# Shaping a minibinder for a TonB-dependent receptor plug protein

The target is a TonB-dependent receptor plug domain-containing protein from Terrimonas ferruginea.

Target sequence: MKRALLIVMACGLFMAAEAQKQERALTRNEELNRAYCRGLFASADGTFFDMMDPKVSAGSQGFMNILDFLEGRVPNLTLRKGEDFLRVPYIRGNRASIFLNEIPINPGMLTGIPITDVAMIKVIRGPFAGGAGSATGGAVAIYTINSDSEE

Starting binder: MLFVFLYNKKGEEPFGIFFYTDKKNNFYDEKGRQLTLEEVFEKAKEFMEKYLKDKDTTLRITVNRLSPEFREKVKRELYKIFKEVKEKLSQ

In silico complex, binder last:
């Protein structure tokens, strides 16, 4: 009786701690999504990289290219050489689109984006309505620090 | 950085030119050579003259690491250049 009650109480405390961790992570993703993403980018599910977090940004210091940083950190994301020898992101074997502040860009334009200018990355897996029709692997959405984007 | 994009057709990748920037309001080319503001606008104009195709083309600018007031000045001038180049092609 007493040991069974203590086991139930300990399990309850463990489950409460895990729920609080999950709630904290969801809140951060919601904050990032609200701060950076709009329209289709906001409504799509994705993996968030908070490049303003010192722990994340410290891990990026050895990479020149955002895609190289992501390759080791996004499951099923690989880089392949295209016709122009530029590395092109693929997710689960399908080409992914690349966006800078929600403007579509080609892989060649990544050289103009220092990783230290990147505030947040959202990786969207699977077909994305905002992407090119041939890029069914998803999207790599890159957001810059203290940027203005305007049409 | 400063990116200047011409978006000619829905669903296609834009044409783009970029410059590195810093917090002291300086510009650099992709090789790290410092550019004057006049050189930046001249290169942006040449880029627009080369790639602007029709009256439905839109300009998109993304910029950081410049002071906020200076960002607005740069964007206004780029938009002015874009409108001038676009008007010539529509004649």
């Amino acid at each position: 009786m007493k040991r069974a009650l203590l086991i139930v109480m300990a399990c309850g405390l463990f489950m409460a701690a895990e729920a609080q961790k999950q709630e904290r992570a969801l809140t951060r993703n919601e904050e990032l999504n609200r701060a950076y993403c709009r329209g289709l980018f906001a409504s799509a599910d994705g993996t968030f990289f908070d490049m303003m977090d010192p722990k994340v940004s410290a891990g990026s210091q050895g990479f020149m290219n955002i895609l190289d940083f992501l390759e080791g950190r996004v499951p099923n994301l690989t880089l392949r050489k295209g016709e122009d020898f530029l590395r092109v992101p693929y997710i689960r074997g399908n080409r992914a689109s690349i966006f800078l502040n929600e403007i579509p860009i080609n892989p060649g334009m990544l050289t103009g984006i220092p990783i230290t200018d990147v505030a947040m990355i959202k990786v969207i897996r699977g077909p994305f309505a905002g992407g090119a029709g041939s890029a069914t692997g998803g999207a790599v959405a890159i957001y810059t620090i203290n940027s203005d984007s305007e049409e | 950085m400063l990116f200047v994009f011409l978006y000619n057709k829905k669903g296609e990748e834009p044409f783009g030119i970029f410059f590195y920037t810093d917090k002291k309001n300086n510009f650099y080319d992709e090789k790290g050579r410092q550019l004057t503001l006049e050189e930046v606008f001249e290169k942006a104009k040449e880029f627009m003259e080369k790639y602007l195709k029709d009256k439905d083309t839109t300009l998109r600018i993304t910029v950081n690491r410049l002071s906020p007031e200076f960002r607005e000045k740069v964007k206004r001038e780029l938009y002015k250049i874009f409108k001038e180049v676009k008007e010539k092609l529509s004649q």

All structures and outcomes here are computed predictions, and real binding may differ.

## The acidic tail and the Asn101–Asn106 loop

Y79R, in the binder's second helix, gives a predicted gain over the starting design. Tyr79 rests against Glu151 in the target's acidic tail, whereas arginine forms a salt bridge with Glu150. A positive charge probably suits these carboxylates better than an aromatic ring does. This variant becomes the reference, the best design so far, on which new edits are made.

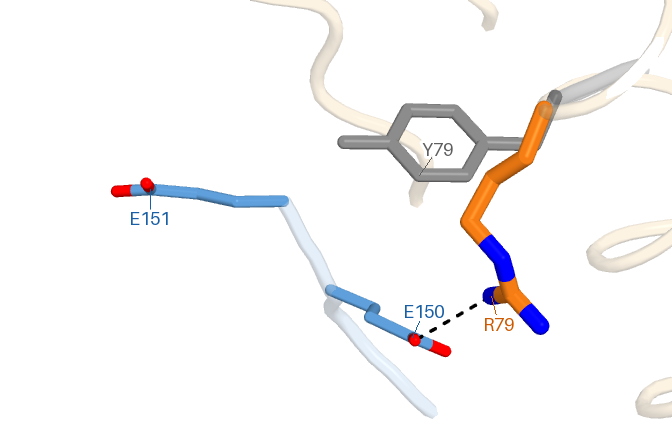
Y79R beside target Glu150 and Glu151, with the old side chain gray, the new one orange and target residues blue. Dashes in these pictures mark polar contacts in a single prediction; the text follows the consensus of the predictions, so the two can differ.

T62F, in the binder's fourth strand, brings a large predicted loss. Thr62 packs against target Leu100 and hydrogen-bonds to Asn101, Ser149 and the Asp148 backbone. Phenylalanine lies against target Asn101, Ile103 and Ser149 but has no hydroxyl to make those bonds, so the site appears to prefer a small polar residue.

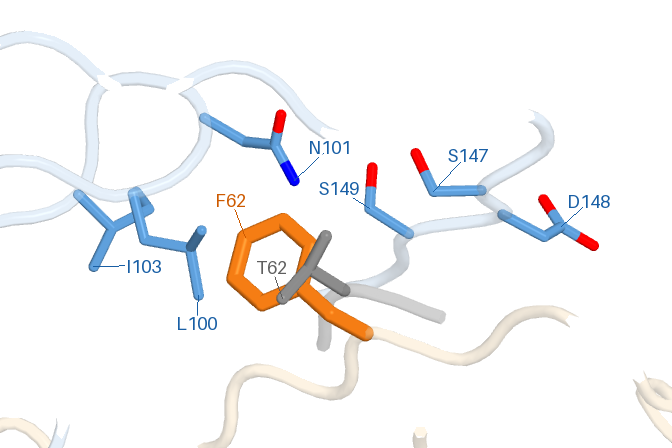
T62F with target Leu100, Asn101, Ile103, Ser147, Asp148 and Ser149.

With E13L, in a binder loop, the predicted loss is large. Glu13 touches target Asn106, and leucine extends that contact to Pro104 and Ile105, while binder Met1 loses its backbone hydrogen bond to target Asp117. These changes do not readily explain the size of the loss, but broader packing is evidently no guarantee of improvement.

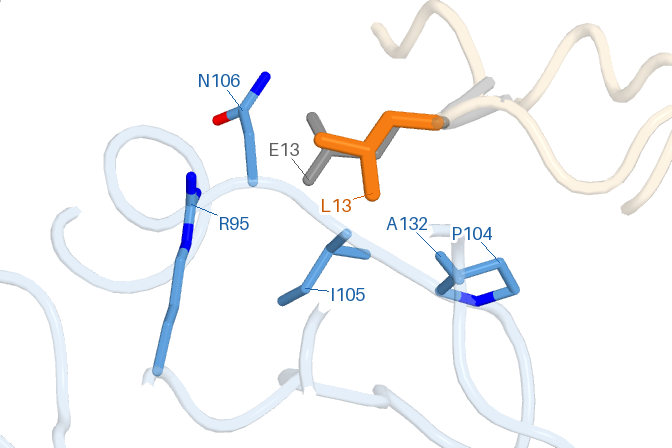
E13L with target Arg95, Pro104, Ile105, Asn106 and Ala132.

Together, K75N and R79N in the binder's second helix cause a large predicted loss. In the reference, Lys75 forms salt bridges with target Asp148 and Glu150, and Arg79 with Glu150. The variant cannot be placed on the target with confidence. Removing positive charge opposite the tail is a likely cause, though the two edits cannot be judged separately.

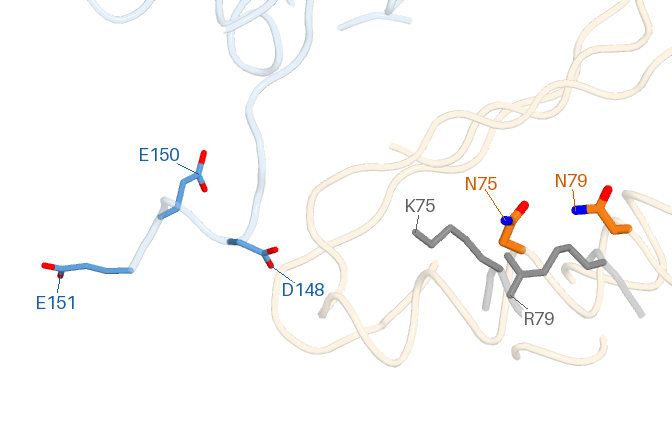
K75N and R79N with target Asp148, Glu150 and Glu151.

## The binder's strands

F3L, in the first strand, produces a large predicted loss. Phe3 spans target Leu100, Met109, Gly112 and Ile113, while leucine reaches only Leu100. Binder Tyr20 also loses its hold on target Thr111 and Gly112. This hydrophobic patch seems to need the breadth of the ring.

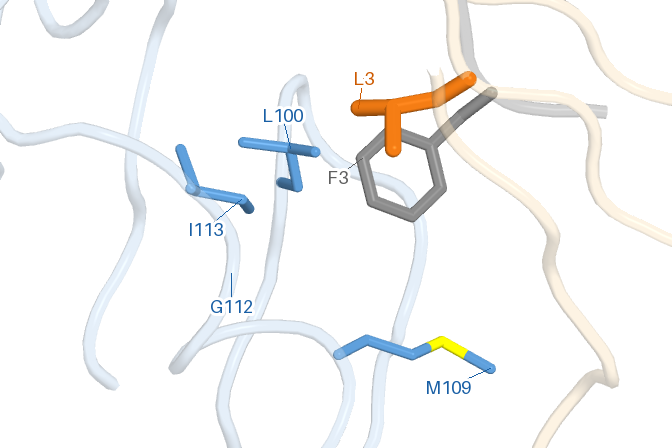
F3L with target Leu100, Met109, Gly112 and Ile113.

A predicted loss follows L59H in the fourth strand. Both leucine and histidine only graze target Glu150 and Glu151, so the cause may be indirect. In the variant, binder Lys75 loses its salt bridge to target Glu150, and binder Tyr20 its hydrogen bond to the target's Thr111 backbone.

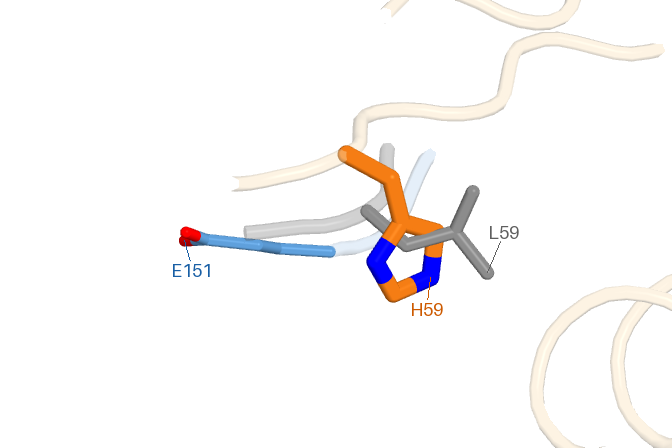
L59H near target Glu151.

F18L in the second strand, combined with K24N in a loop, yields a predicted gain. Phe18 covers target Thr111 and Gly112, and leucine keeps only Gly112. Binder Tyr20 moves its hydrogen bond from the target's Thr111 backbone to that of Gly112, and binder Met1 gains packing on target Leu100 and Ile113. The smaller side chain may let its neighbors settle closer. Position 24 makes no lasting target contact with either residue, but its contribution cannot be excluded. Both edits enter the reference.

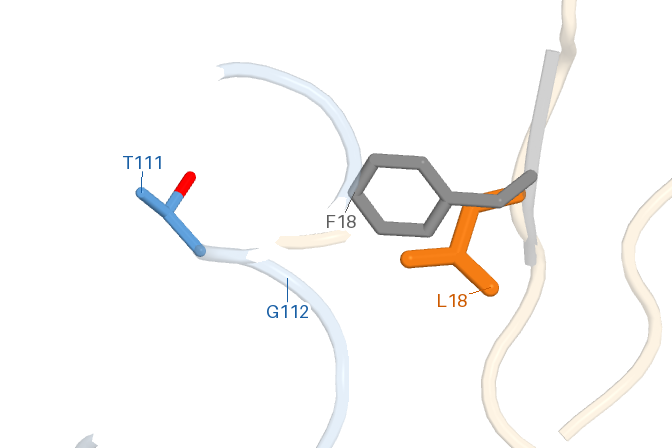
F18L with target Thr111 and Gly112.

For N64F, in the fourth strand, the result is a large predicted loss. Asn64 hydrogen-bonds to the backbone of target Ile145, and phenylalanine replaces that bond with packing on Asp117, Thr144 and Ser147. Binder Met1 and Phe3 also lose contacts. A bulky ring probably fits poorly where an amide satisfies the target's backbone.

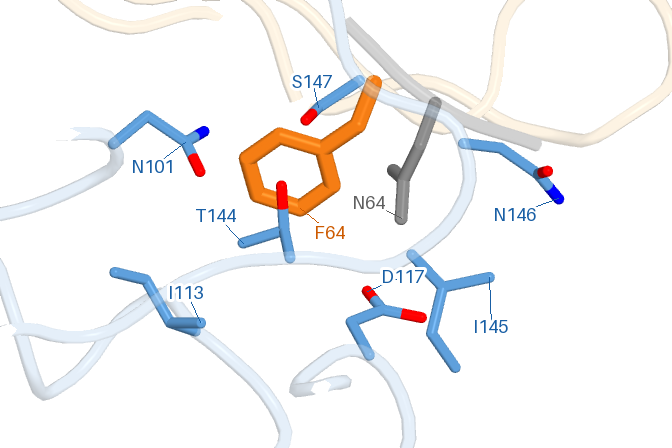
N64F with target Asn101, Ile113, Asp117, Thr144, Ile145, Asn146 and Ser147.

## Around target Gly112, Ile103 and Asp148

L18I in the binder's second strand and E72D in its second helix together leave the prediction essentially unchanged. Isoleucine touches target Gly112 more lightly than leucine does, and aspartate, like glutamate, holds a negative charge near target Asp148. Both edits preserve the local chemistry, which may explain the tie. Neither is kept.

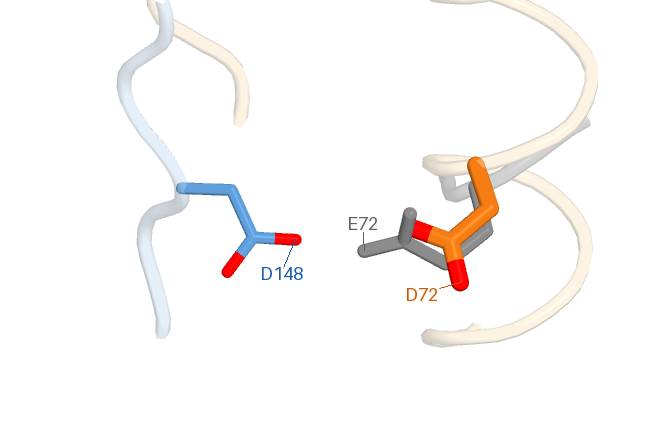
E72D beside target Asp148.

Y7M, in the binder's first strand, delivers a predicted gain. Tyr7 packs on target Ile103 and Pro104, and methionine on Ile103 alone. Elsewhere, binder Thr62 and Asn64 gain packing on target Thr144 and Asp117, respectively, while binder Arg71 loses its salt bridge to target Asp148 and its hydrogen bond to the Asn146 backbone. A flexible hydrophobic chain may let the sheet seat better, although the mixed changes leave this uncertain. Met7 joins the reference.

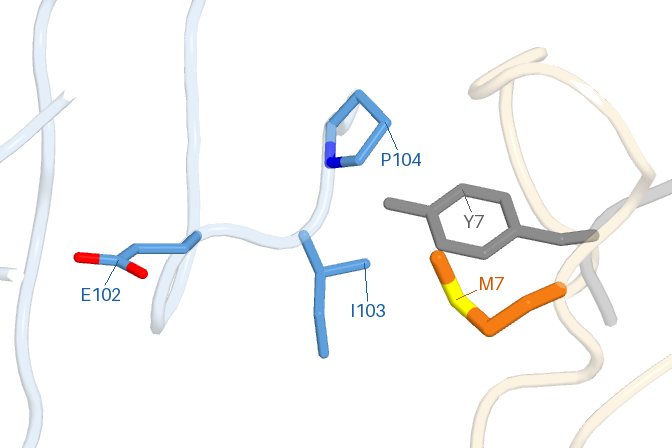
Y7M with target Glu102, Ile103 and Pro104.

R71F, in the binder's second helix, leads to a large predicted loss. Arg71 lies against target Asn146, whereas phenylalanine finds no stable partner. Even without a salt bridge, the long, positive side chain probably suits this polar, acidic region.

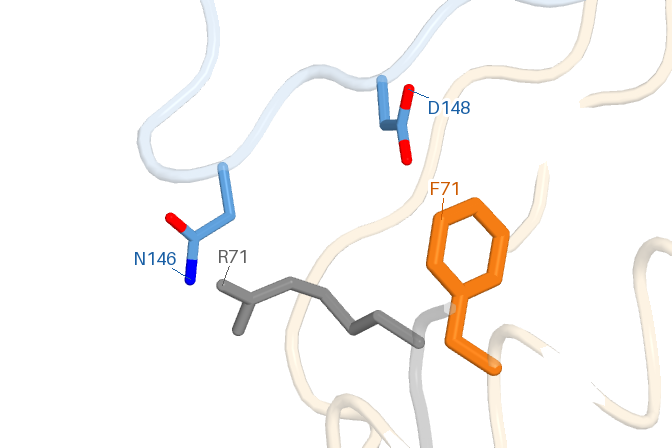
R71F with target Asn146 and Asp148.

## The fourth strand and its surroundings

A large predicted loss comes with I61W. Binder Ile61 only brushes target Asp148 and Ser149, while tryptophan packs on Glu150 and pairs with it through the backbone. Binder Thr62 and Val63 also gain hydrogen bonds to the tail, but binder Phe5, Glu13 and Thr62 lose contact with target Leu100, Asn106 and Thr144, respectively. The bulky ring may favor the tail at the expense of the rest of the interface.

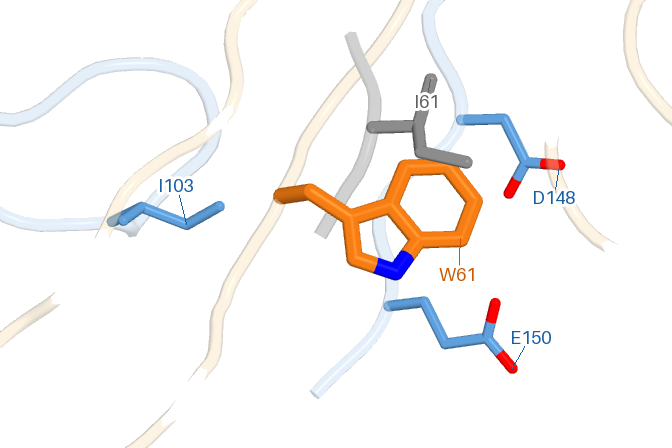
I61W with target Ile103, Asp148 and Glu150.

Q34K, in a binder loop, makes no appreciable predicted difference. Neither glutamine nor lysine holds a contact with the target, so the added charge has no evident partner. The reference keeps Gln34.

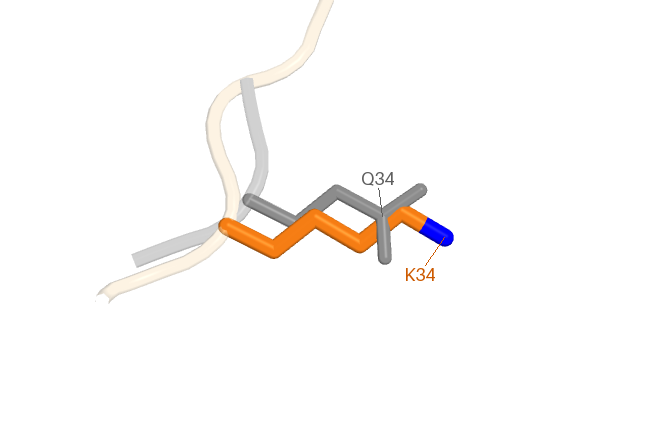
Q34K, with no target residue near enough to be drawn.

Pairing M1K in the first strand with R60N in the fourth results in a large predicted loss. Met1 packs on target Leu100 and Ile113, and its backbone hydrogen-bonds to Asp117. Arg60 bonds to the target's Asn101 backbone and lies against Ile103 and Ser149. No reliable binding arrangement emerges for the variant. A charge in the hydrophobic patch, the shorter reach at position 60, or both could be responsible.

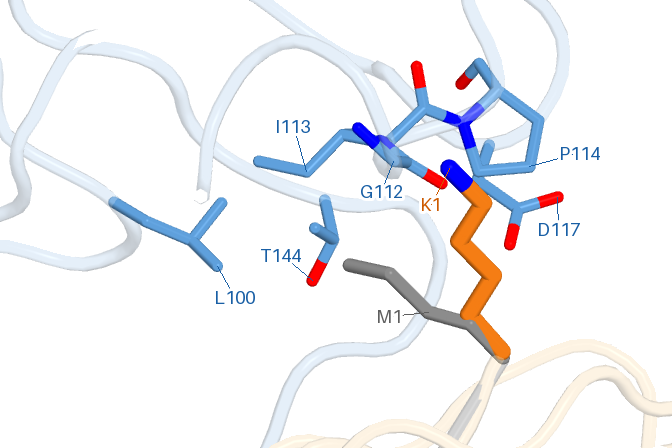
M1K, with the variant laid onto the reference's pose, beside target Leu100, Gly112, Ile113, Pro114, Asp117 and Thr144.

## Facing target Ile103 and Asn146

M7I in the binder's first strand and R71N in its second helix jointly give a predicted loss. Met7 packs on target Ile103 and Arg71 on target Asn146, but their shorter replacements scarcely reach those partners. Length plausibly matters at either site, though this variant does not separate them.

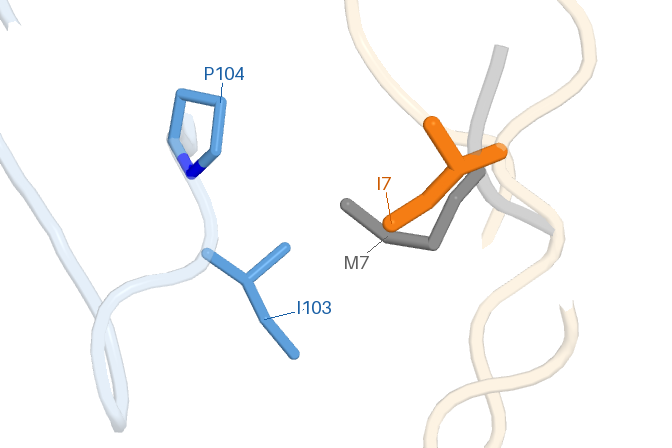
M7I with target Ile103 and Pro104.

The combination of E12K in a binder loop and R60Y in the fourth strand shows a predicted loss. Position 12 has no persistent target contact before or after. Tyr60 packs on target Ile103 and Glu151 but lacks arginine's bond to the Asn101 backbone. As with I61W, the strand gains hydrogen bonds to the tail while contacts with target Asn106 and Thr144 disappear. That exchange may be costly, but neither edit is tested alone.

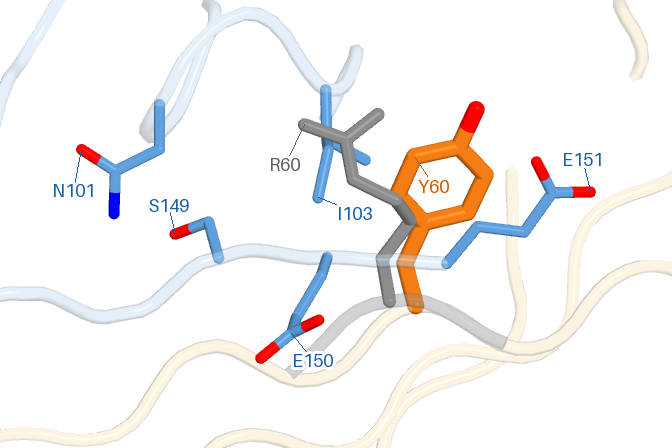
R60Y with target Asn101, Ile103, Ser149, Glu150 and Glu151.

V63G, in the binder's fourth strand, registers a predicted loss. Valine lightly touches target Ile145 and Asn146, and glycine is similarly marginal along Asn146 to Asp148. Binder Phe5 and Thr62 lose their packing on target Leu100 and Thr144, respectively. Valine favors strand conformations, so glycine may loosen the sheet that presents these residues.

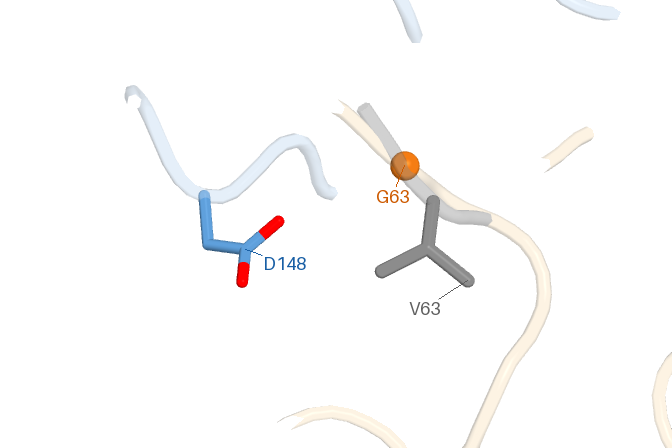
V63G near target Asp148.

## What the target wants from a binder

The best design carries Y7M, F18L, K24N and Y79R. It shows a large predicted gain over the start, and its interface is modelled with confidence.

Final binder: MLFVFLMNKKGEEPFGILFYTDKNNNFYDEKGRQLTLEEVFEKAKEFMEKYLKDKDTTLRITVNRLSPEFREKVKRELRKIFKEVKEKLSQ

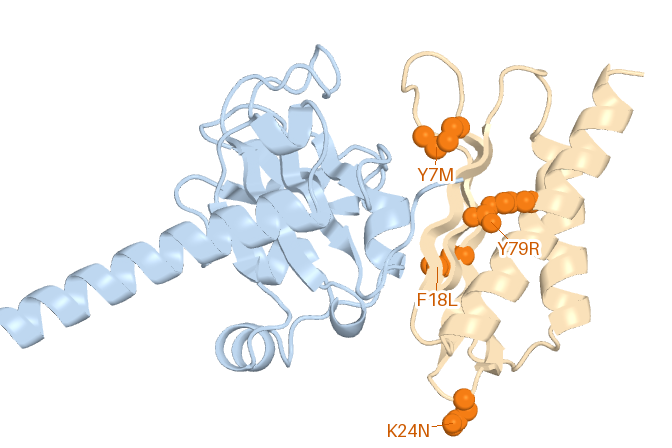
The final complex, with the target pale blue, the binder pale orange and side chains that differ from the start as orange spheres.

The predictions favor hydrophobic cover for target Leu100, Ile103, Ile105, Met109 and Ile113, supplied by binder Met1, Phe3, Phe5 and Met7. Position 3 does better with a ring than with leucine, and position 7 with methionine than with tyrosine. Binder Leu18 and Tyr20 cover target Gly112.

Along the binder's fourth strand, the predictions favor polar side chains that hydrogen-bond to the target: Arg60 and Thr62 to Asn101, and Asn64 to the Asp117 and Ile145 backbones. Binder Arg65 adds a salt bridge to target Asp117, and binder Glu13 a hydrogen bond to target Asn106. Opposite the acidic tail, long, positive residues are favored at binder positions 71, 75 and 79, although only Lys75 retains a salt bridge in the final model.

The changes to avoid, by these predictions, are aromatic rings at binder positions 61, 62, 64 and 71, leucine at 13, and stripping positive charge from the second helix. Leu59 and Val63 are also worth keeping despite their faint target contacts, probably because they support the strand that carries much of the interface.